# Design review: a nanobody against elongation factor 1-beta

The starting design is a 120-residue nanobody that sits across the strands of elongation factor 1-beta from a Candidatus Woesearchaeota archaeon. All structures and binding effects here come from computation, not measurement.

Target sequence: MAGIIITFKVVLESPEVDFEAVKDKVISAIEGYDCDIGNATIEEVAYGIKAIKIIFLMDEKKGGTENLEEKLKEIEGVSSVEVLDVRRAVG

Starting design: EVQLVESGGGLVQAGGSLRLSCAASGFTLRGNFVYWYRQAPGKEREWVAAIGSKDRTLYADSVKGRFTISRDNSKNTVYLQMNSLKPEDTAVYYCNVYQFLPDGNMAEYWGQGTQVTVSS

Numbering is sequential along each chain, not by an antibody scheme. In CDR1, Phe33 and Tyr35 cover the target's hydrophobic Ile5 and Leu57. CDR2 gathers around the target's Asp36 and forms salt bridges with its Glu31 and Asp34. CDR3 reaches the target's Ile5, Ile55 and Lys53, while framework Trp47 rests against both ends of the target chain.

## 1. S53A

With S53A, the predicted interface is better than that of the starting design. Ser53 in CDR2 hydrogen-bonds through its hydroxyl to the target's Asp36 and the backbone of Ile37. Alanine gives up those bonds but keeps the one from its own backbone to Asp36. The hydroxyl may not repay the cost of shedding its water. S53A is carried forward in the running best.

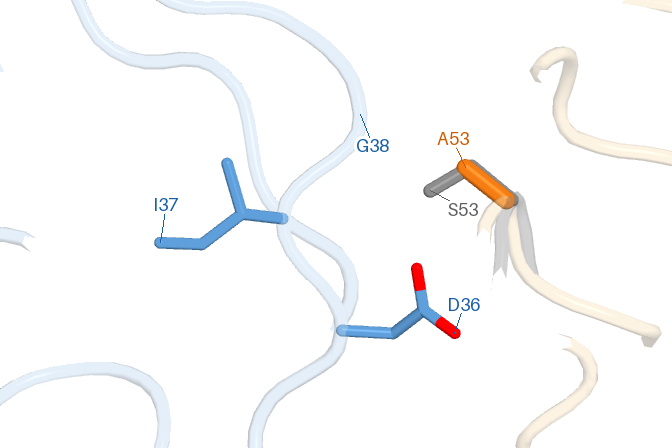
S53A beside target Asp36, Ile37 and Gly38, with the old side chain gray, the new one orange and the target's residues blue. Throughout, dashed lines are the polar contacts of just the one model drawn; the text goes by what most predictions agree on, which may be fewer bonds.

## 2. R56K

On adding R56K, predicted binding goes up. Both side chains at this CDR2 position form a salt bridge with the target's Asp34 and lie against Asp36, and the backbone bond to Asp36 persists. Only a contact with target Cys35 disappears. Lysine still suits this acidic patch, though the contacts do not explain its advantage. R56K is kept.

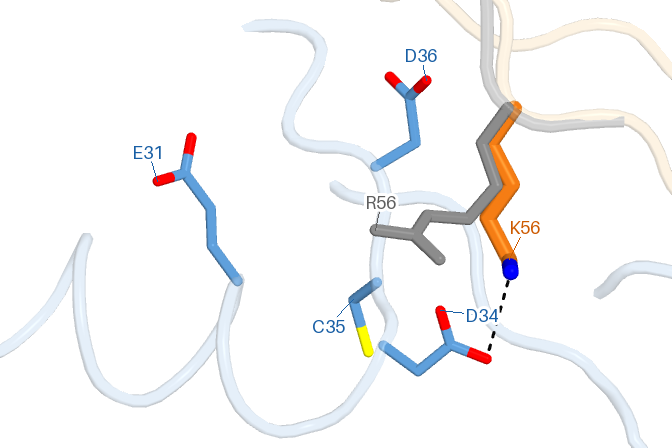
R56K with target Glu31, Asp34, Cys35 and Asp36.

## 3. G52R

Carrying G52R, the binder is predicted to bind the target far less readily. Gly52 in CDR2 only grazes the target's Asp36 and Leu57, and with arginine no reliable pose emerges. A positive charge might seem to suit Asp36, but there is probably no room for so long a side chain. Gly52 stays.

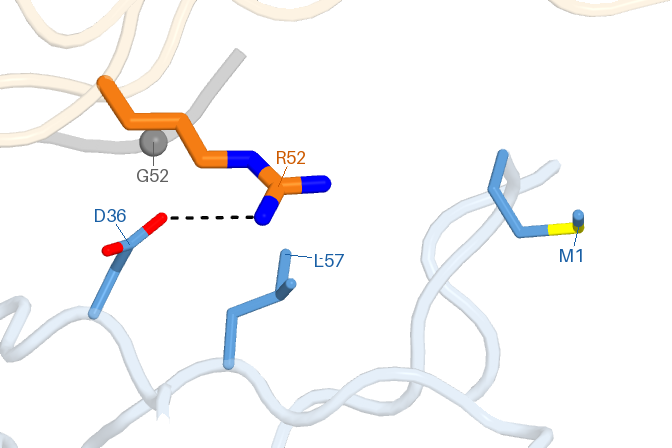
G52R with target Met1, Asp36 and Leu57.

## 4. A53H

As long as A53H is included, the binder is expected to underperform the running best. Histidine keeps the backbone bond to the target's Asp36 and adds contact with its Ile37 and Gly38, while binder Tyr35 gains target Ala89. However, binder Phe33 loses target Ile37, Tyr35 loses Leu57, and Asp55 loses its backbone bond to Asp36. The ring seems to fit only by displacing its neighbors, so Ala53 stays.

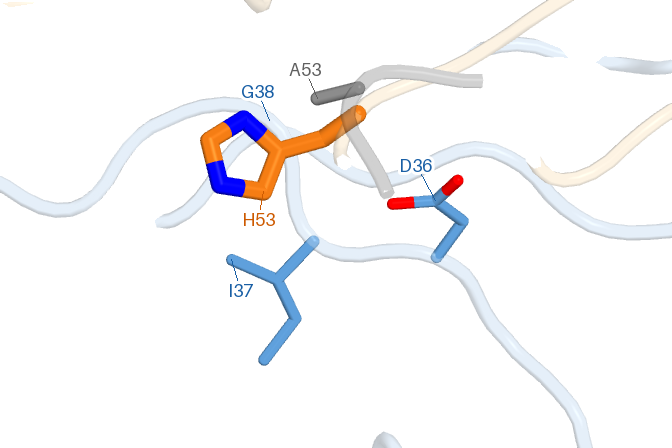
A53H with target Asp36, Ile37 and Gly38.

## 5. A53Y

The modelled interface with A53Y is far worse than that of the running best. Where alanine holds a backbone bond to the target's Asp36, tyrosine yields no dependable placement of the binder. Its larger ring probably crowds CDR2 away from the target strand, and it is dropped.

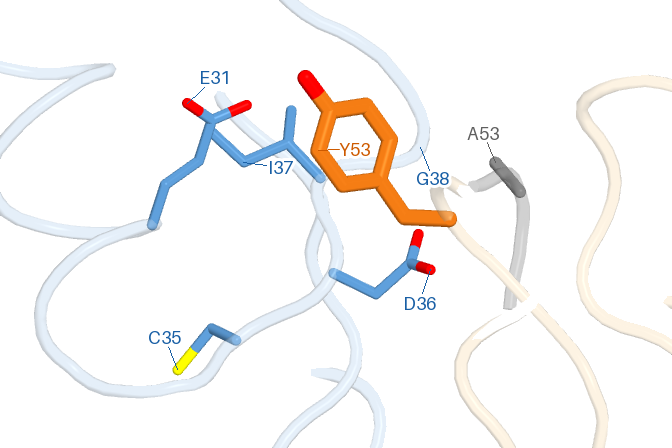
A53Y laid onto the earlier design's pose, with target Glu31, Cys35, Asp36, Ile37 and Gly38.

## 6. Y59F

After Y59F, predicted binding stays about level. Tyr59 in CDR2 just brushes the target's Met1, and phenylalanine makes no consistent target contact. The hydroxyl appears to matter little this far out, and the running best retains Tyr59.

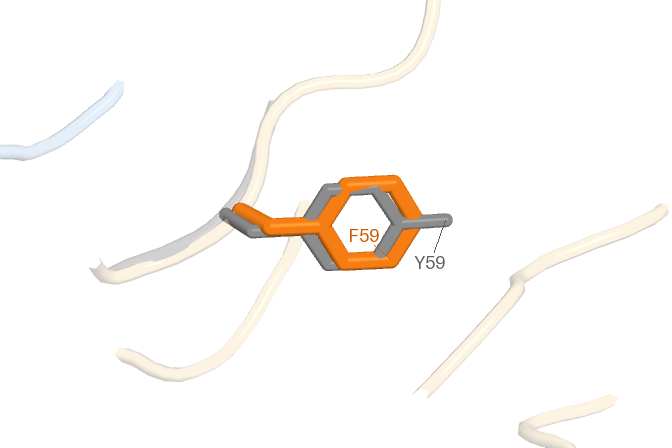
Y59F, with no target residue close enough to be drawn.

## 7. I51V

With I51V, the binder is expected to bind much as before. Isoleucine and valine at this CDR2 position both make only glancing contact with the target's Leu57, so removing one carbon probably changes little at the interface. The mutation is not adopted.

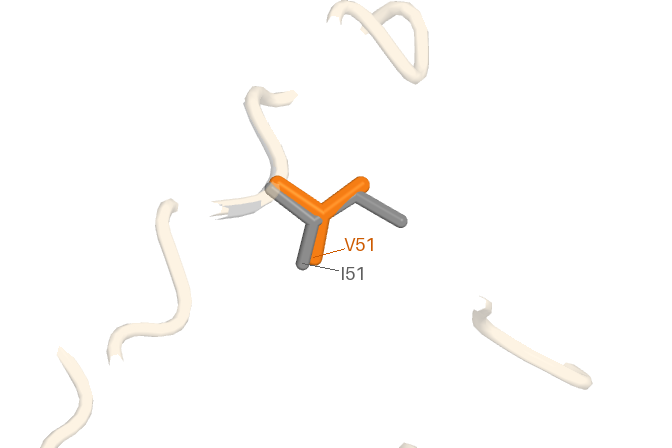
I51V, with no target residue near enough to be shown.

## 8. F33Y

A binder that includes F33Y is predicted to track the running best closely. Phe33 in CDR1 lies against the target's Ile5, Ile37, Gly38, Phe56 and Leu57. Tyrosine keeps all but Ile37 and adds hydrogen bonds to the backbone of target Asp36, Gly38 and Leu57. These may merely offset the cost of burying a polar group. Phe33 stays.

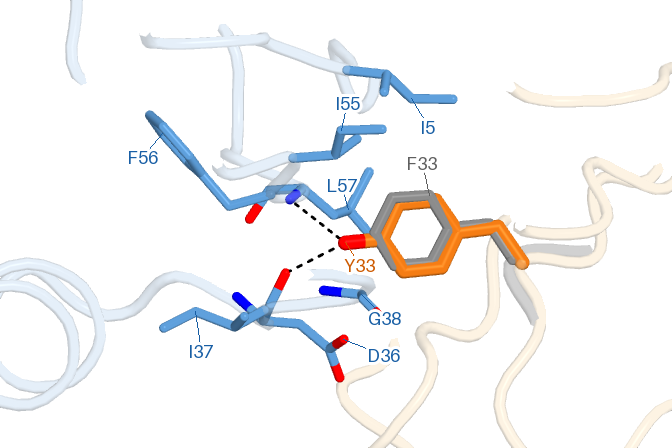
F33Y among target Ile5, Asp36, Ile37, Gly38, Phe56 and Leu57.

## 9. G52D

G52D gives a computed interface far worse than that of the running best. Glycine's light contact with the target's Asp36 and Leu57 gives way to an uncertain pose. Repulsion from Asp36 may contribute, but arginine also fares badly here, so lack of space is the simpler inference. G52D is discarded.

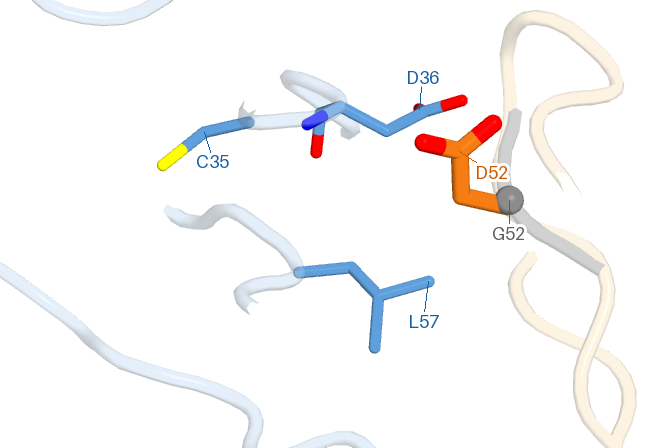
G52D laid onto the earlier design's pose, with target Cys35, Asp36 and Leu57.

## 10. A53L

On adding A53L, predicted binding drops sharply. Alanine sits with its backbone bonded to the target's Asp36, whereas the leucine design cannot be placed with confidence. Extra hydrophobic bulk evidently does not build on alanine's gain. The site seems to favor small residues, although size alone does not explain why histidine does less harm. Ala53 remains.

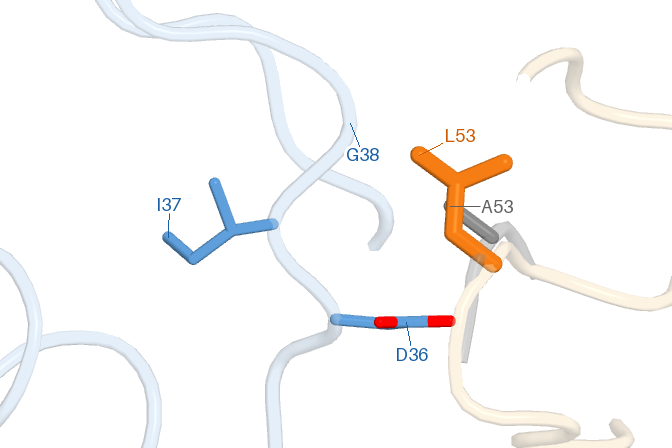
A53L with target Asp36, Ile37 and Gly38.

## 11. Y35F

Carrying Y35F, the binder is predicted to bind the target more readily. Tyr35 in CDR1 hydrogen-bonds to the backbone of the target's Gly3 and contacts its Ile5 and Leu57. Phenylalanine retains only Ile5. A plain ring may suit these hydrophobic surroundings better than one with a hydroxyl, even at the price of a hydrogen bond. Y35F joins S53A and R56K in the running best.

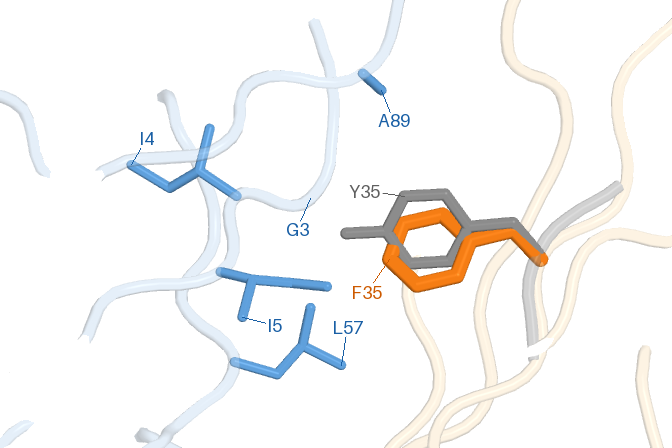
Y35F with target Gly3, Ile4, Ile5, Leu57 and Ala89.

## 12. F35I

With F35I included, the binder is expected to fall short of the running best. Phenylalanine rests against the target's Ile5, which isoleucine scarcely reaches. Being hydrophobic is apparently not enough, and the position probably needs the ring's reach. Phe35 stays.

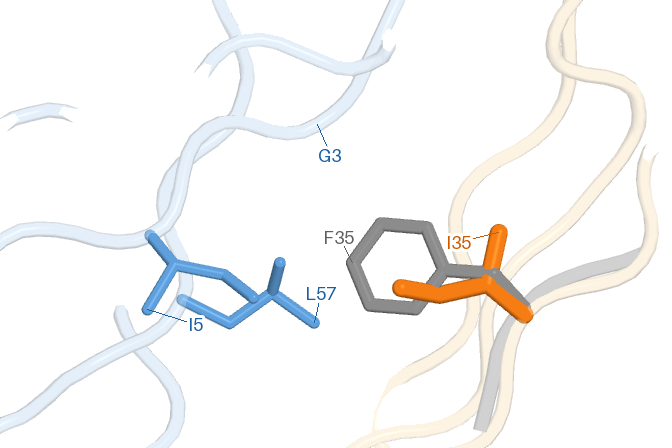
F35I with target Gly3, Ile5 and Leu57.

## 13. F100Y

The interface predicted for F100Y is far worse than that of the running best. Both rings at this CDR3 position lie against the target's Gly38, Asn39 and Ile55. Elsewhere, binder Phe33 loses target Ile37, and binder Asn105 loses its hydrogen bond to target Lys53. The hydroxyl finds no bonding partner on the target and may shift the loop, though these changes only partly explain so large a drop. Phe100 is retained.

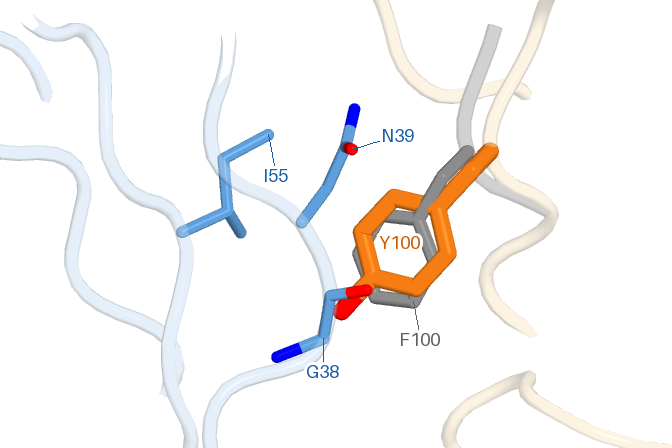
F100Y with target Gly38, Asn39 and Ile55.

## 14. G104R

After G104R, computed binding falls steeply. Gly104 in CDR3 hydrogen-bonds through its backbone to the target's Lys53. Arginine merely lies against that lysine, and the bond from binder Asn105 to Lys53 goes too. The loop may need glycine's flexibility, and adjacent positive charges probably add to the cost. Gly104 stays.

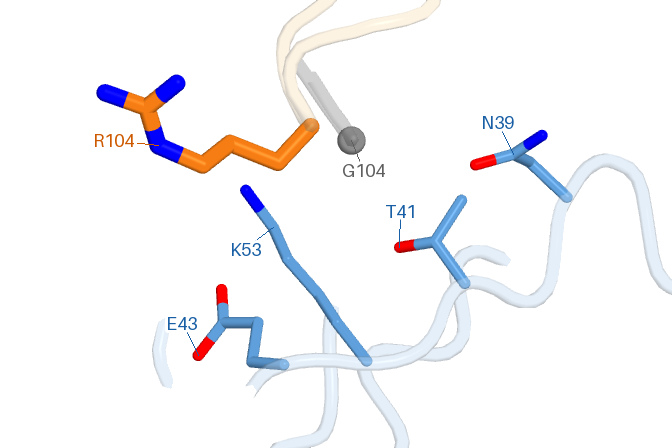
G104R with target Asn39, Thr41, Glu43 and Lys53.

## 15. I51L

With I51L, the binder is predicted to engage the target about as readily as before. Leucine, like isoleucine and valine, only skims the target's Leu57, which suggests that the exact aliphatic shape matters little here. Ile51 is left in place.

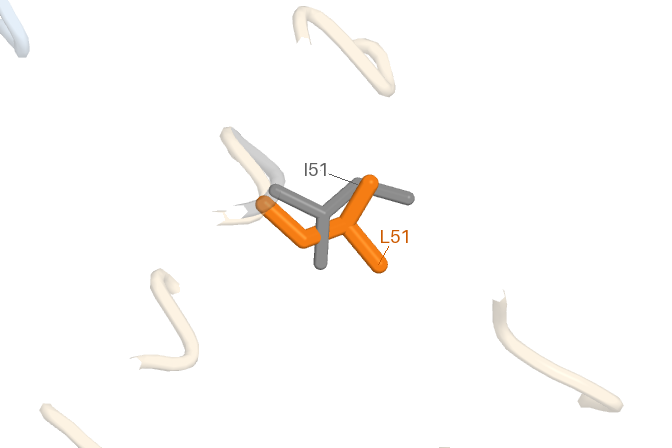
I51L, with no target residue within drawing range.

## 16. F33R

As long as F33R is present, the binder is expected to trail the running best by a wide margin. Phenylalanine covers the target's Ile5, Ile37, Gly38, Phe56 and Leu57, while arginine leaves the pose unresolved. It probably brings a charge into a largely hydrophobic patch that accepts either aromatic ring tried. F33R is dropped.

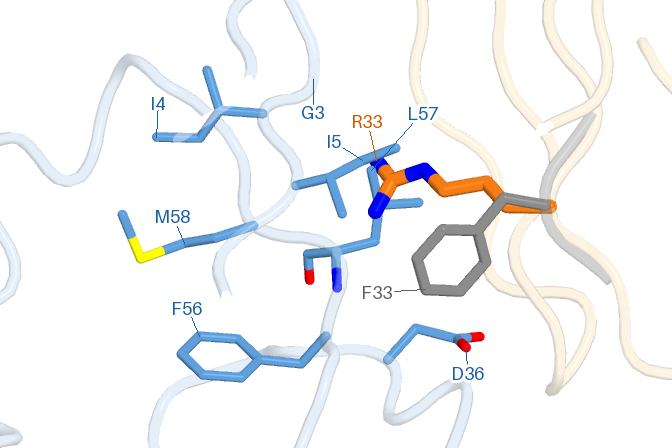
F33R laid onto the earlier design's pose, with target Gly3, Ile5, Asp36, Phe56 and Leu57.

## The final design

The best design overall combines Y35F, S53A and R56K. Its interface is modelled with confidence, and its predicted binding is far better than that of the start.

Final sequence: EVQLVESGGGLVQAGGSLRLSCAASGFTLRGNFVFWYRQAPGKEREWVAAIGAKDKTLYADSVKGRFTISRDNSKNTVYLQMNSLKPEDTAVYYCNVYQFLPDGNMAEYWGQGTQVTVSS

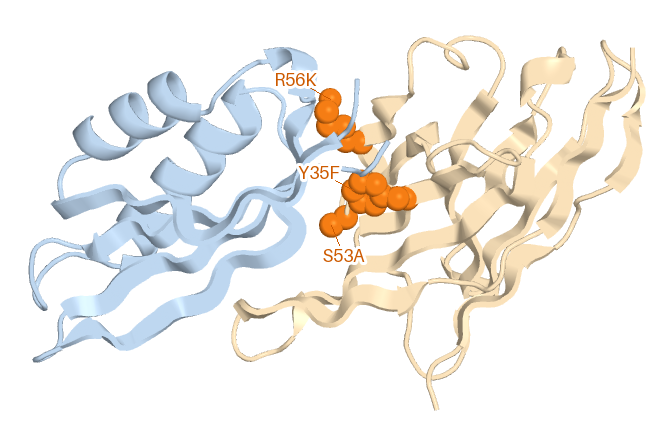
The whole final complex, with the target pale blue, the binder pale orange and the side chains that differ from the start as orange spheres.

## What this target wants

The predictions favor aromatic cover for the target's Ile5, Ile55 and Leu57: phenylalanine or tyrosine at binder position 33, and phenylalanine at 35 and 100. Hydroxyls need judging site by site, since one is neutral at 33, unfavorable at 35 and very costly at 100.

Around the target's Asp36, they favor a compact CDR2 that bonds through its backbone, with Gly52 and Ala53. Binder Lys54 and Lys56 pair with target Glu31 and Asp34. In CDR3, Gly104 and Asn105 hold the target's Lys53. Binder Trp47, Leu58, Asp61, Tyr98 and Met106 also make contact, but their contributions are untested. Conservative mutations at 51 and 59 make little difference.

The predictions argue against bulk at binder positions 52 and 53, arginine at 33 or 104, and isoleucine at 35. Added hydrogen bonds or contacts alone are a poor guide here, because every mutation kept gives up an interaction yet improves predicted binding.